# Fitting a nanobody to the surface of THEM4

A surface that mixes charged, polar and hydrocarbon groups poses a chemical problem: a binder must cover the greasy parts without stranding polar atoms away from water. The target here, the acyl-coenzyme A thioesterase THEM4 from Mycobacteriales, presented such a surface to a nanobody. All structures and binding outcomes below were computed rather than measured.

Target sequence: MVSEVVCPPEEEGGPDVAHGGWTASVMDELVGHTLVLRNELAVTGTLTVKFVKPVPVGWDLVGRAWITAREGRKVFVSATLELKSSGAILASADAVMVKRPADHFTDHYRWLEEQ

Starting nanobody: QVQLQESGGGLVQPGGSLRLSCAASGFPVSEHYMYWVRQAPEKGLEWVSTITALHGIKYYKDSVKGRFTVSRDNAKNTLYLQMNSLKPEDAAQYYCATDDGPHGGPIKYRGQGTQVTVSS

Computed backbone of the complex, before any changes:
Amino acid sequence: MVSEVVCPPEEEGGPDVAHGGWTASVMDELVGHTLVLRNELAVTGTLTVKFVKPVPVGWDLVGRAWITAREGRKVFVSATLELKSSGAILASADAVMVKRPADHFTDHYRWLEEQ
Amino acid sequence: QVQLQESGGGLVQPGGSLRLSCAASGFPVSEHYMYWVRQAPEKGLEWVSTITALHGIKYYKDSVKGRFTVSRDNAKNTLYLQMNSLKPEDAAQYYCATDDGPHGGPIKYRGQGTQVTVSS
Repeated sequence: MVSEVVCPPEEEGGPDVAHGGWTASVMDELVGHTLVLRNELAVTGTLTVKFVKPVPVGWDLVGRAWITAREGRKVFVSATLELKSSGAILASADAVMVKRPADHFTDHYRWLEEQ
Repeated sequence: QVQLQESGGGLVQPGGSLRLSCAASGFPVSEHYMYWVRQAPEKGLEWVSTITALHGIKYYKDSVKGRFTVSRDNAKNTLYLQMNSLKPEDAAQYYCATDDGPHGGPIKYRGQGTQVTVSS
């Protein structure tokens, strides 16, 4: 799965560098969208982000994501965020996505009512 | 009410360019996954491009990558598809489409479409 990404100026965390929270949120979207395109409803169970190099604001970036394994309801997904110009890896992520039935949020609301 | 109105289609020669627009109302385009899909006569609906809600991440069908660019203007609540280097196989009715929210999912809404014709 290959995508085009740009960090907007509003997400600056340091001088011309993306906020780490923005980077992590992009990595979560990349891993999740891989399943959306396959018509699989899932939520992020775990997300581990490695910040390899500063992410420059306003530069053209490439997001990549791919499934590495499946185990029951778990789908293991990896992703990278790279400079378009050189292919340099700026961030990487590993995620465990958990497939959910259509009534997933019903269970959540029931749990809240019991608290 | 969610409404989508496509425009910008027309007749072009192979190698030509068109820019499609999709005026949206009833929701902010920045809060929905937005899609371009197309349908040639007697064929099924074919996905062309996606722009994601939160981060505006862009995805393209392989056959259009490098030739088509999806974009949005949040202030005008409008989605665009810039189509360059058009080929006869790109001729179709083009629709913009969306689902119910920010997570992506089955297309629920689409416009009436705009016709793109590519001929010499």

Numbering runs sequentially along each chain, without an antibody scheme, and residues belong to the binder unless marked as the target's. Each mutant was built on the running best and compared with it.

## CDR2 and the helical face

T52 in CDR2 rested against target E29 and hydrogen-bonded to it. With T52→S, predicted affinity improved, and the mutant became the running best. Serine kept the bond, while Y33, T50 and I57 gained contacts with target E29, H33 and V26, respectively. Removing a methyl group probably let these neighbours settle closer.

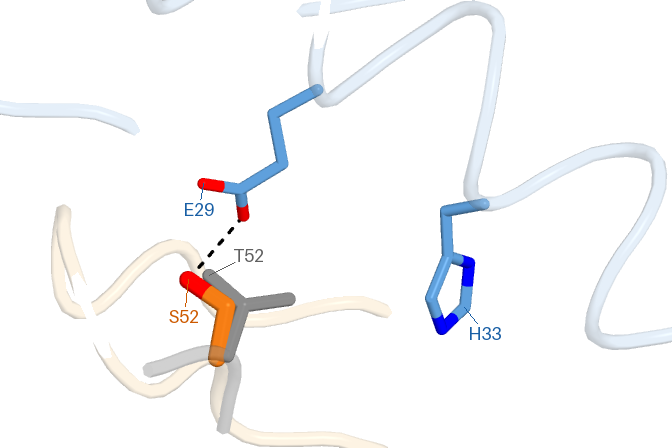
T52→S beside target E29 and H33, with the old side chain gray, the new one orange and target residues blue. In every panel, a dashed line is a polar contact in that particular model; the text follows the consensus of the predictions, so the two can differ.

I57→K replaced a CDR2 side chain nestled among target V5, V26, E29 and L30. It produced a large loss in predicted binding and was discarded. No reliable pose emerged, but this largely hydrocarbon patch probably could not repay the cost of burying a charge.

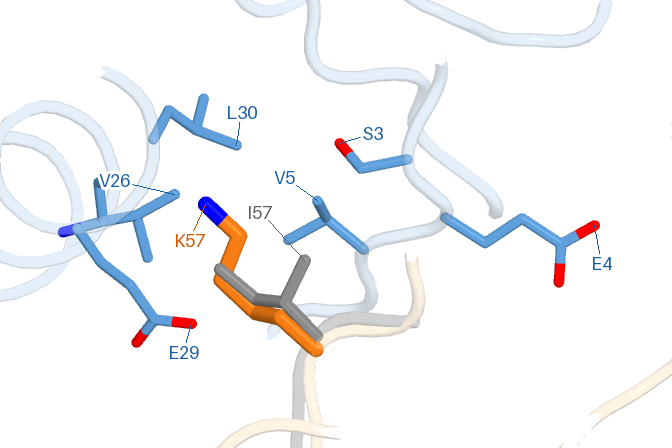
I57→K overlaid on the earlier pose, with target S3, E4, V5, V26, E29 and L30.

## CDR3 at the rim

G104→Y put a ring where CDR3 only grazed target V36. Binding was predicted to be essentially untouched, so glycine stayed. Tyrosine lay against target G32 and V36, showing that added contact need not bring added benefit.

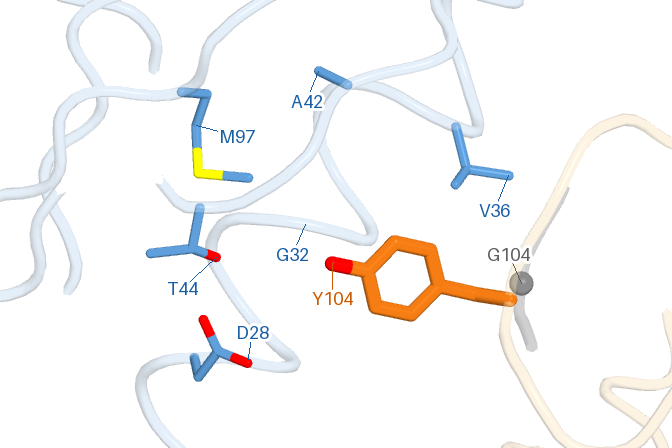
G104→Y with nearby target residues, including G32 and V36.

The adjacent G105 also just brushed target V36. With G105→T, computed affinity improved, and the change was kept. Threonine made no lasting contact itself, but H103 now met target F105, and P106 met target V36. An indirect effect on loop shape was plausible.

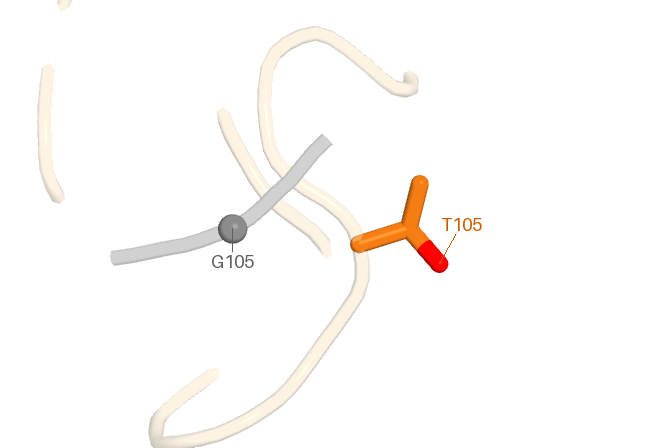
G105→T, with the old binder overlaid on the new pose and no target residue near enough to draw.

## Around target H33 and F105

T50→L changed a CDR2 residue that touched and hydrogen-bonded to target H33. It produced a loss in modelled binding and was dropped. Leucine reached target L37 instead, while Y33 and Y59 lost interactions with target E29, and I57 left target V26. The small hydroxyl-bearing side chain apparently seated the loop better.

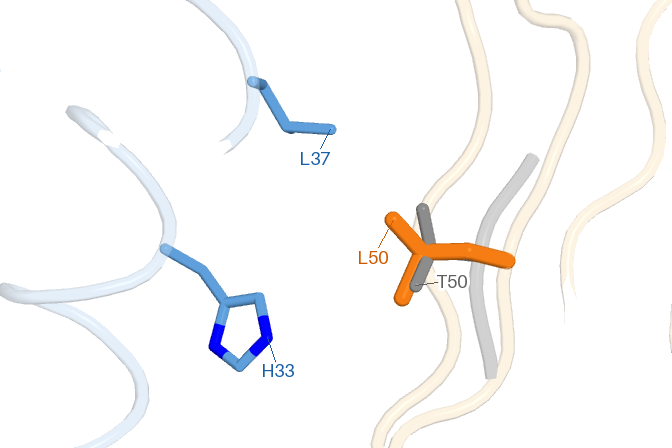
T50→L with target H33 and L37.

H103→R altered a CDR3 residue that leaned on target F105 and made a backbone hydrogen bond with target R100. Binding was expected to stay about the same, and histidine remained. Arginine still met target F105, but the backbone bond disappeared, as did a bond from Y33 to target E29. Neither seemed decisive.

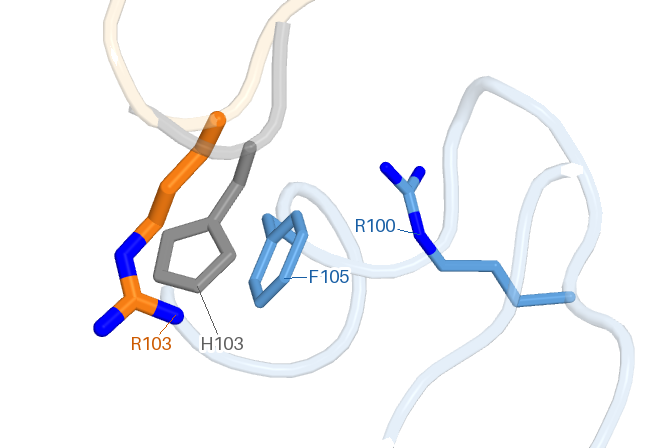
H103→R with target R100 and F105.

## Where the target's first strand meets the helical face

Y59 in CDR2 spanned target M1, S3, L30 and H33 and hydrogen-bonded to target E29. With Y59→Q, predicted affinity worsened, so tyrosine stayed. Glutamine bonded to target S3 and H33 but no longer reached target E29 or L30. Although L54 and H55 gained backbone bonds to target E29, T50 and Y60 lost their bonds to target H33 and V2. New polar contacts apparently could not replace the ring's reach.

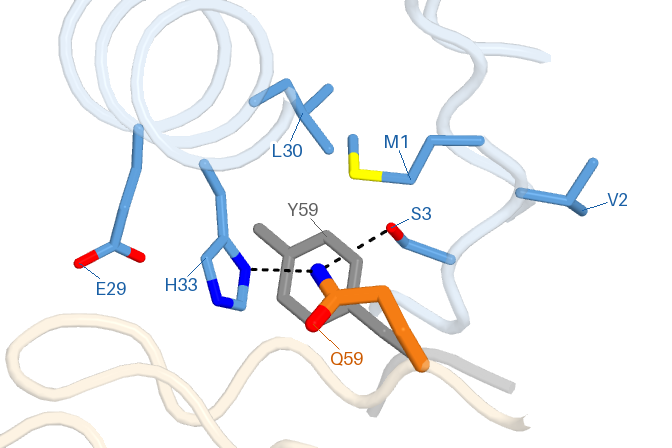
Y59→Q with target M1, V2, S3, E29, L30 and H33.

I57→K + G104→E changed both the isoleucine against target V5, V26, E29 and L30 and a glycine then skimming target R100. The pair produced a large loss in predicted binding and was rejected. No dependable pose was found. Lysine alone had been similarly damaging, so the glutamate's effect could not be read.

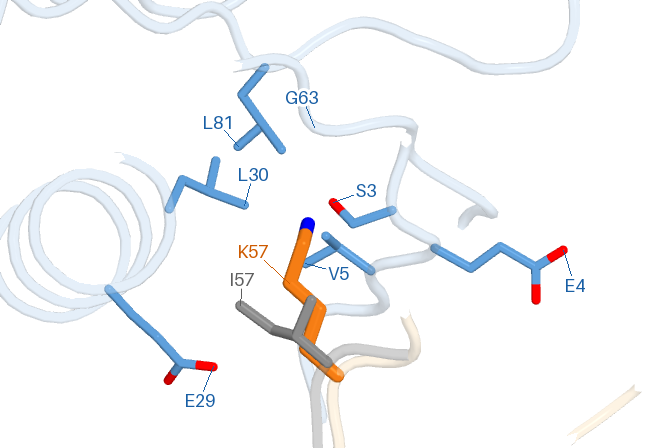
I57→K from the double mutant, overlaid on the earlier pose near target residues including V5, E29 and L30.

Y59→R put a flexible cation in place of the ring bridging target M1, S3, E29, L30 and H33. Binding was predicted to be compromised, and the change was dropped. Arginine touched target M1, S3, H33 and L37, but missed target L30 and formed no bond to target E29 despite their opposite charges. T50 again lost its bond to target H33. Shape seemed to matter more than charge.

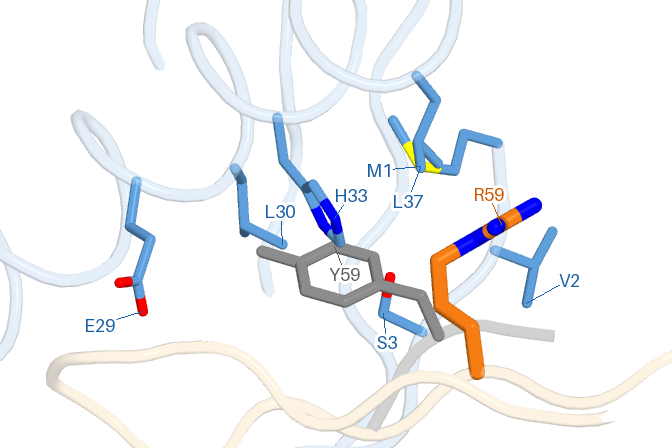
Y59→R with target M1, V2, S3, E29, L30, H33 and L37.

## Facing target E29 and H33

S52 hydrogen-bonded to target E29. With S52→R, computed affinity worsened sharply, and serine was retained. Arginine scarcely reached the glutamate, and I57 lost contact with target L30. Since serine had also outperformed threonine, space here was probably tight.

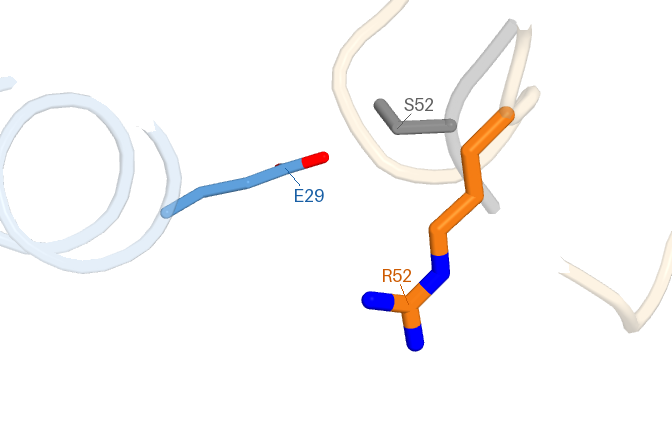
S52→R with target E29.

Y33→E replaced a CDR1 ring that lay against target E29 and H33 and hydrogen-bonded to the former. It produced a gain in predicted binding and was carried forward. Glutamate touched and bonded to target H33, taking over from T50, while Y59 gained target L37. Either the new bond or relief from the ring's bulk may have helped.

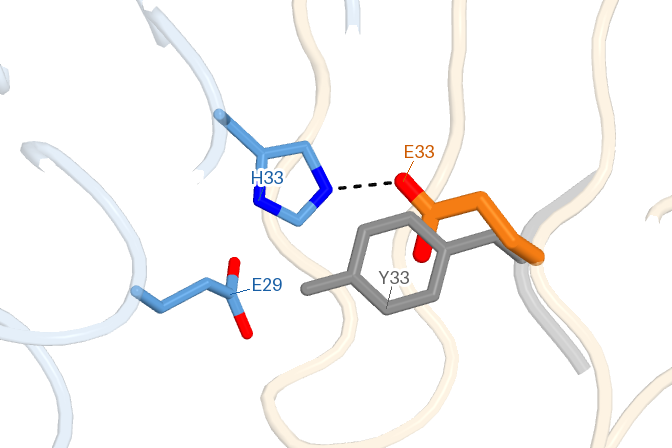
Binder Y33→E with target E29 and H33.

## Across the three loops

G104→F enlarged a residue that now lightly touched target L41. Modelled binding was essentially unaffected, so glycine stayed. Phenylalanine settled against target L41 and F105, while E33 lost its packing against target H33, perhaps an even exchange.

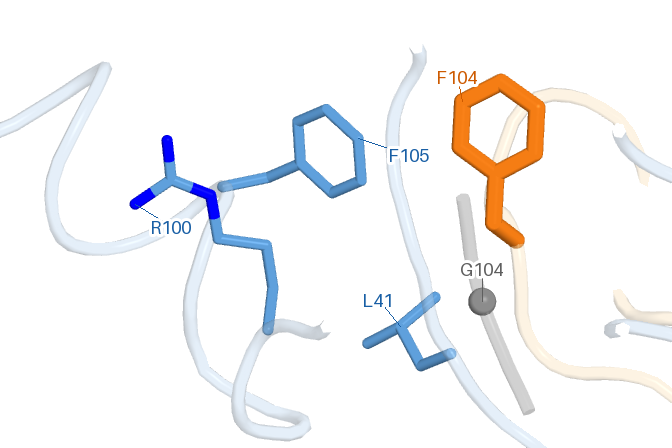
G104→F with target L41, R100 and F105.

I57 still sat among target V5, V26, E29 and L30. With I57→E, predicted affinity fell steeply, and isoleucine was kept. The mutant could not be placed with confidence. Both charges had now fared badly, suggesting a need for hydrocarbon, and repulsion from target E29 may have added to the cost.

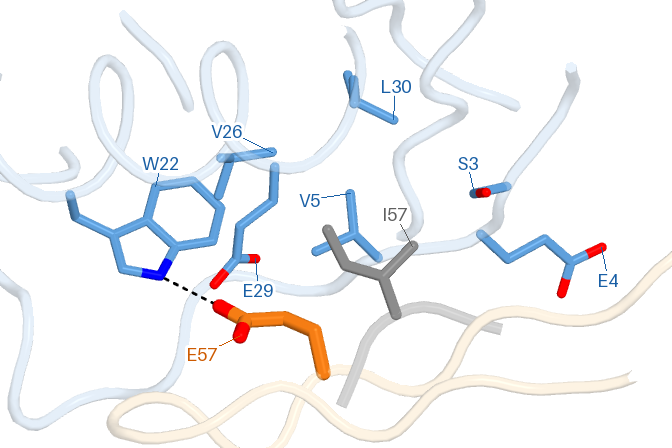
I57→E overlaid on the earlier pose, near target residues including V5, V26, E29 and L30.

T105→G restored glycine at a CDR3 position without persistent target contact. It produced almost no net change in computed binding, and threonine remained. Glycine found no steady partner either. Threonine's earlier advantage may have depended on the surrounding sequence, but the contacts did not explain the difference.

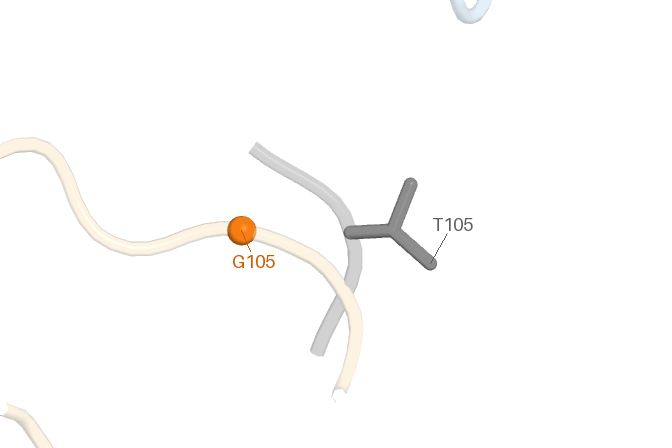
T105→G, with no target residue near enough to draw.

E33→N + G104→F changed the glutamate bonded to target H33 and the glycine grazing target L41. Binding was predicted to improve, and both changes were kept. Asparagine held no stable contact, but F104 now covered target E29, G32, H33 and V36. Framework W47 gained target M1 and H33, T50 recovered its bond to that histidine, and Y59 left target L37. Because G104→F alone had been neutral, asparagine may have made room for the ring, although E33→N was never tested alone.

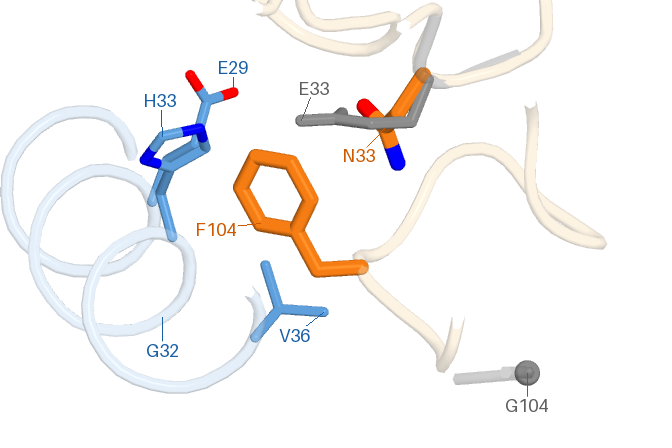
E33→N + G104→F with target E29, G32, H33 and V36, the old binder overlaid on the new pose.

Y59 still contacted target M1, S3, L30 and H33 and bonded to target E29. With Y59→N, predicted affinity worsened greatly, so tyrosine stayed. Asparagine bonded to target S3 and touched target M1 and L37, but lost target E29, L30 and H33. W47 and T50 also gave up their recent gains. The short amide probably could not bridge strand and helix as the ring had.

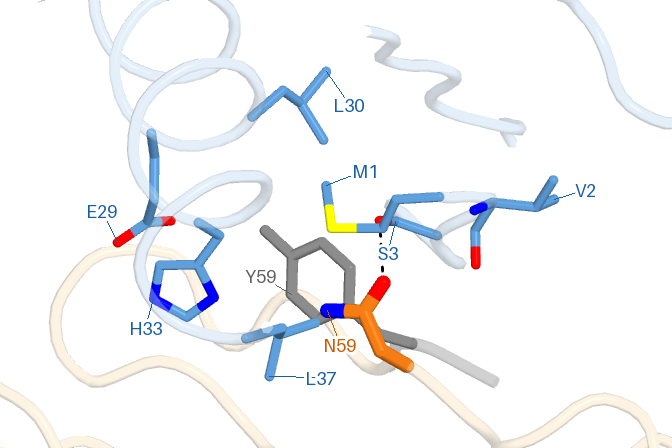
Y59→N with target M1, V2, S3, E29, L30, H33 and L37.

## The whole interface

The best design carried Y33→N + T52→S + G104→F + G105→T. Its predicted binding was far better than that of the start, and its interface was modelled with confidence.

Final nanobody: QVQLQESGGGLVQPGGSLRLSCAASGFPVSEHNMYWVRQAPEKGLEWVSTISALHGIKYYKDSVKGRFTVSRDNAKNTLYLQMNSLKPEDAAQYYCATDDGPHFTPIKYRGQGTQVTVSS

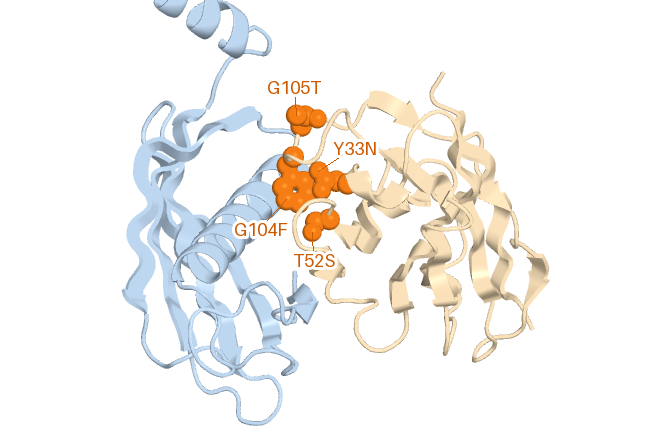
The final complex, with the target pale blue, the binder pale orange and side chains that differ from the start as orange spheres.

The predictions favored an interface carried by CDR2: hydrophobic I57 against target V5 and V26, aromatic Y59 bridging strand and helix, and small hydroxyl-bearing residues at 50 and 52, bonded to target H33 and E29. H55 bonded to target S25, and the backbones of K58 and Y60 paired with target E4 and V2, although these positions were not varied.

Around that core, the models favored a compact residue at 33 together with phenylalanine at 104, while 103 and 105 were more forgiving. They disfavored charge at 57, bulk at 50 or 52, and every tested replacement of Y59. Positive side chains near target E29 were never rewarded, and its preferred partners were well-placed hydroxyl groups.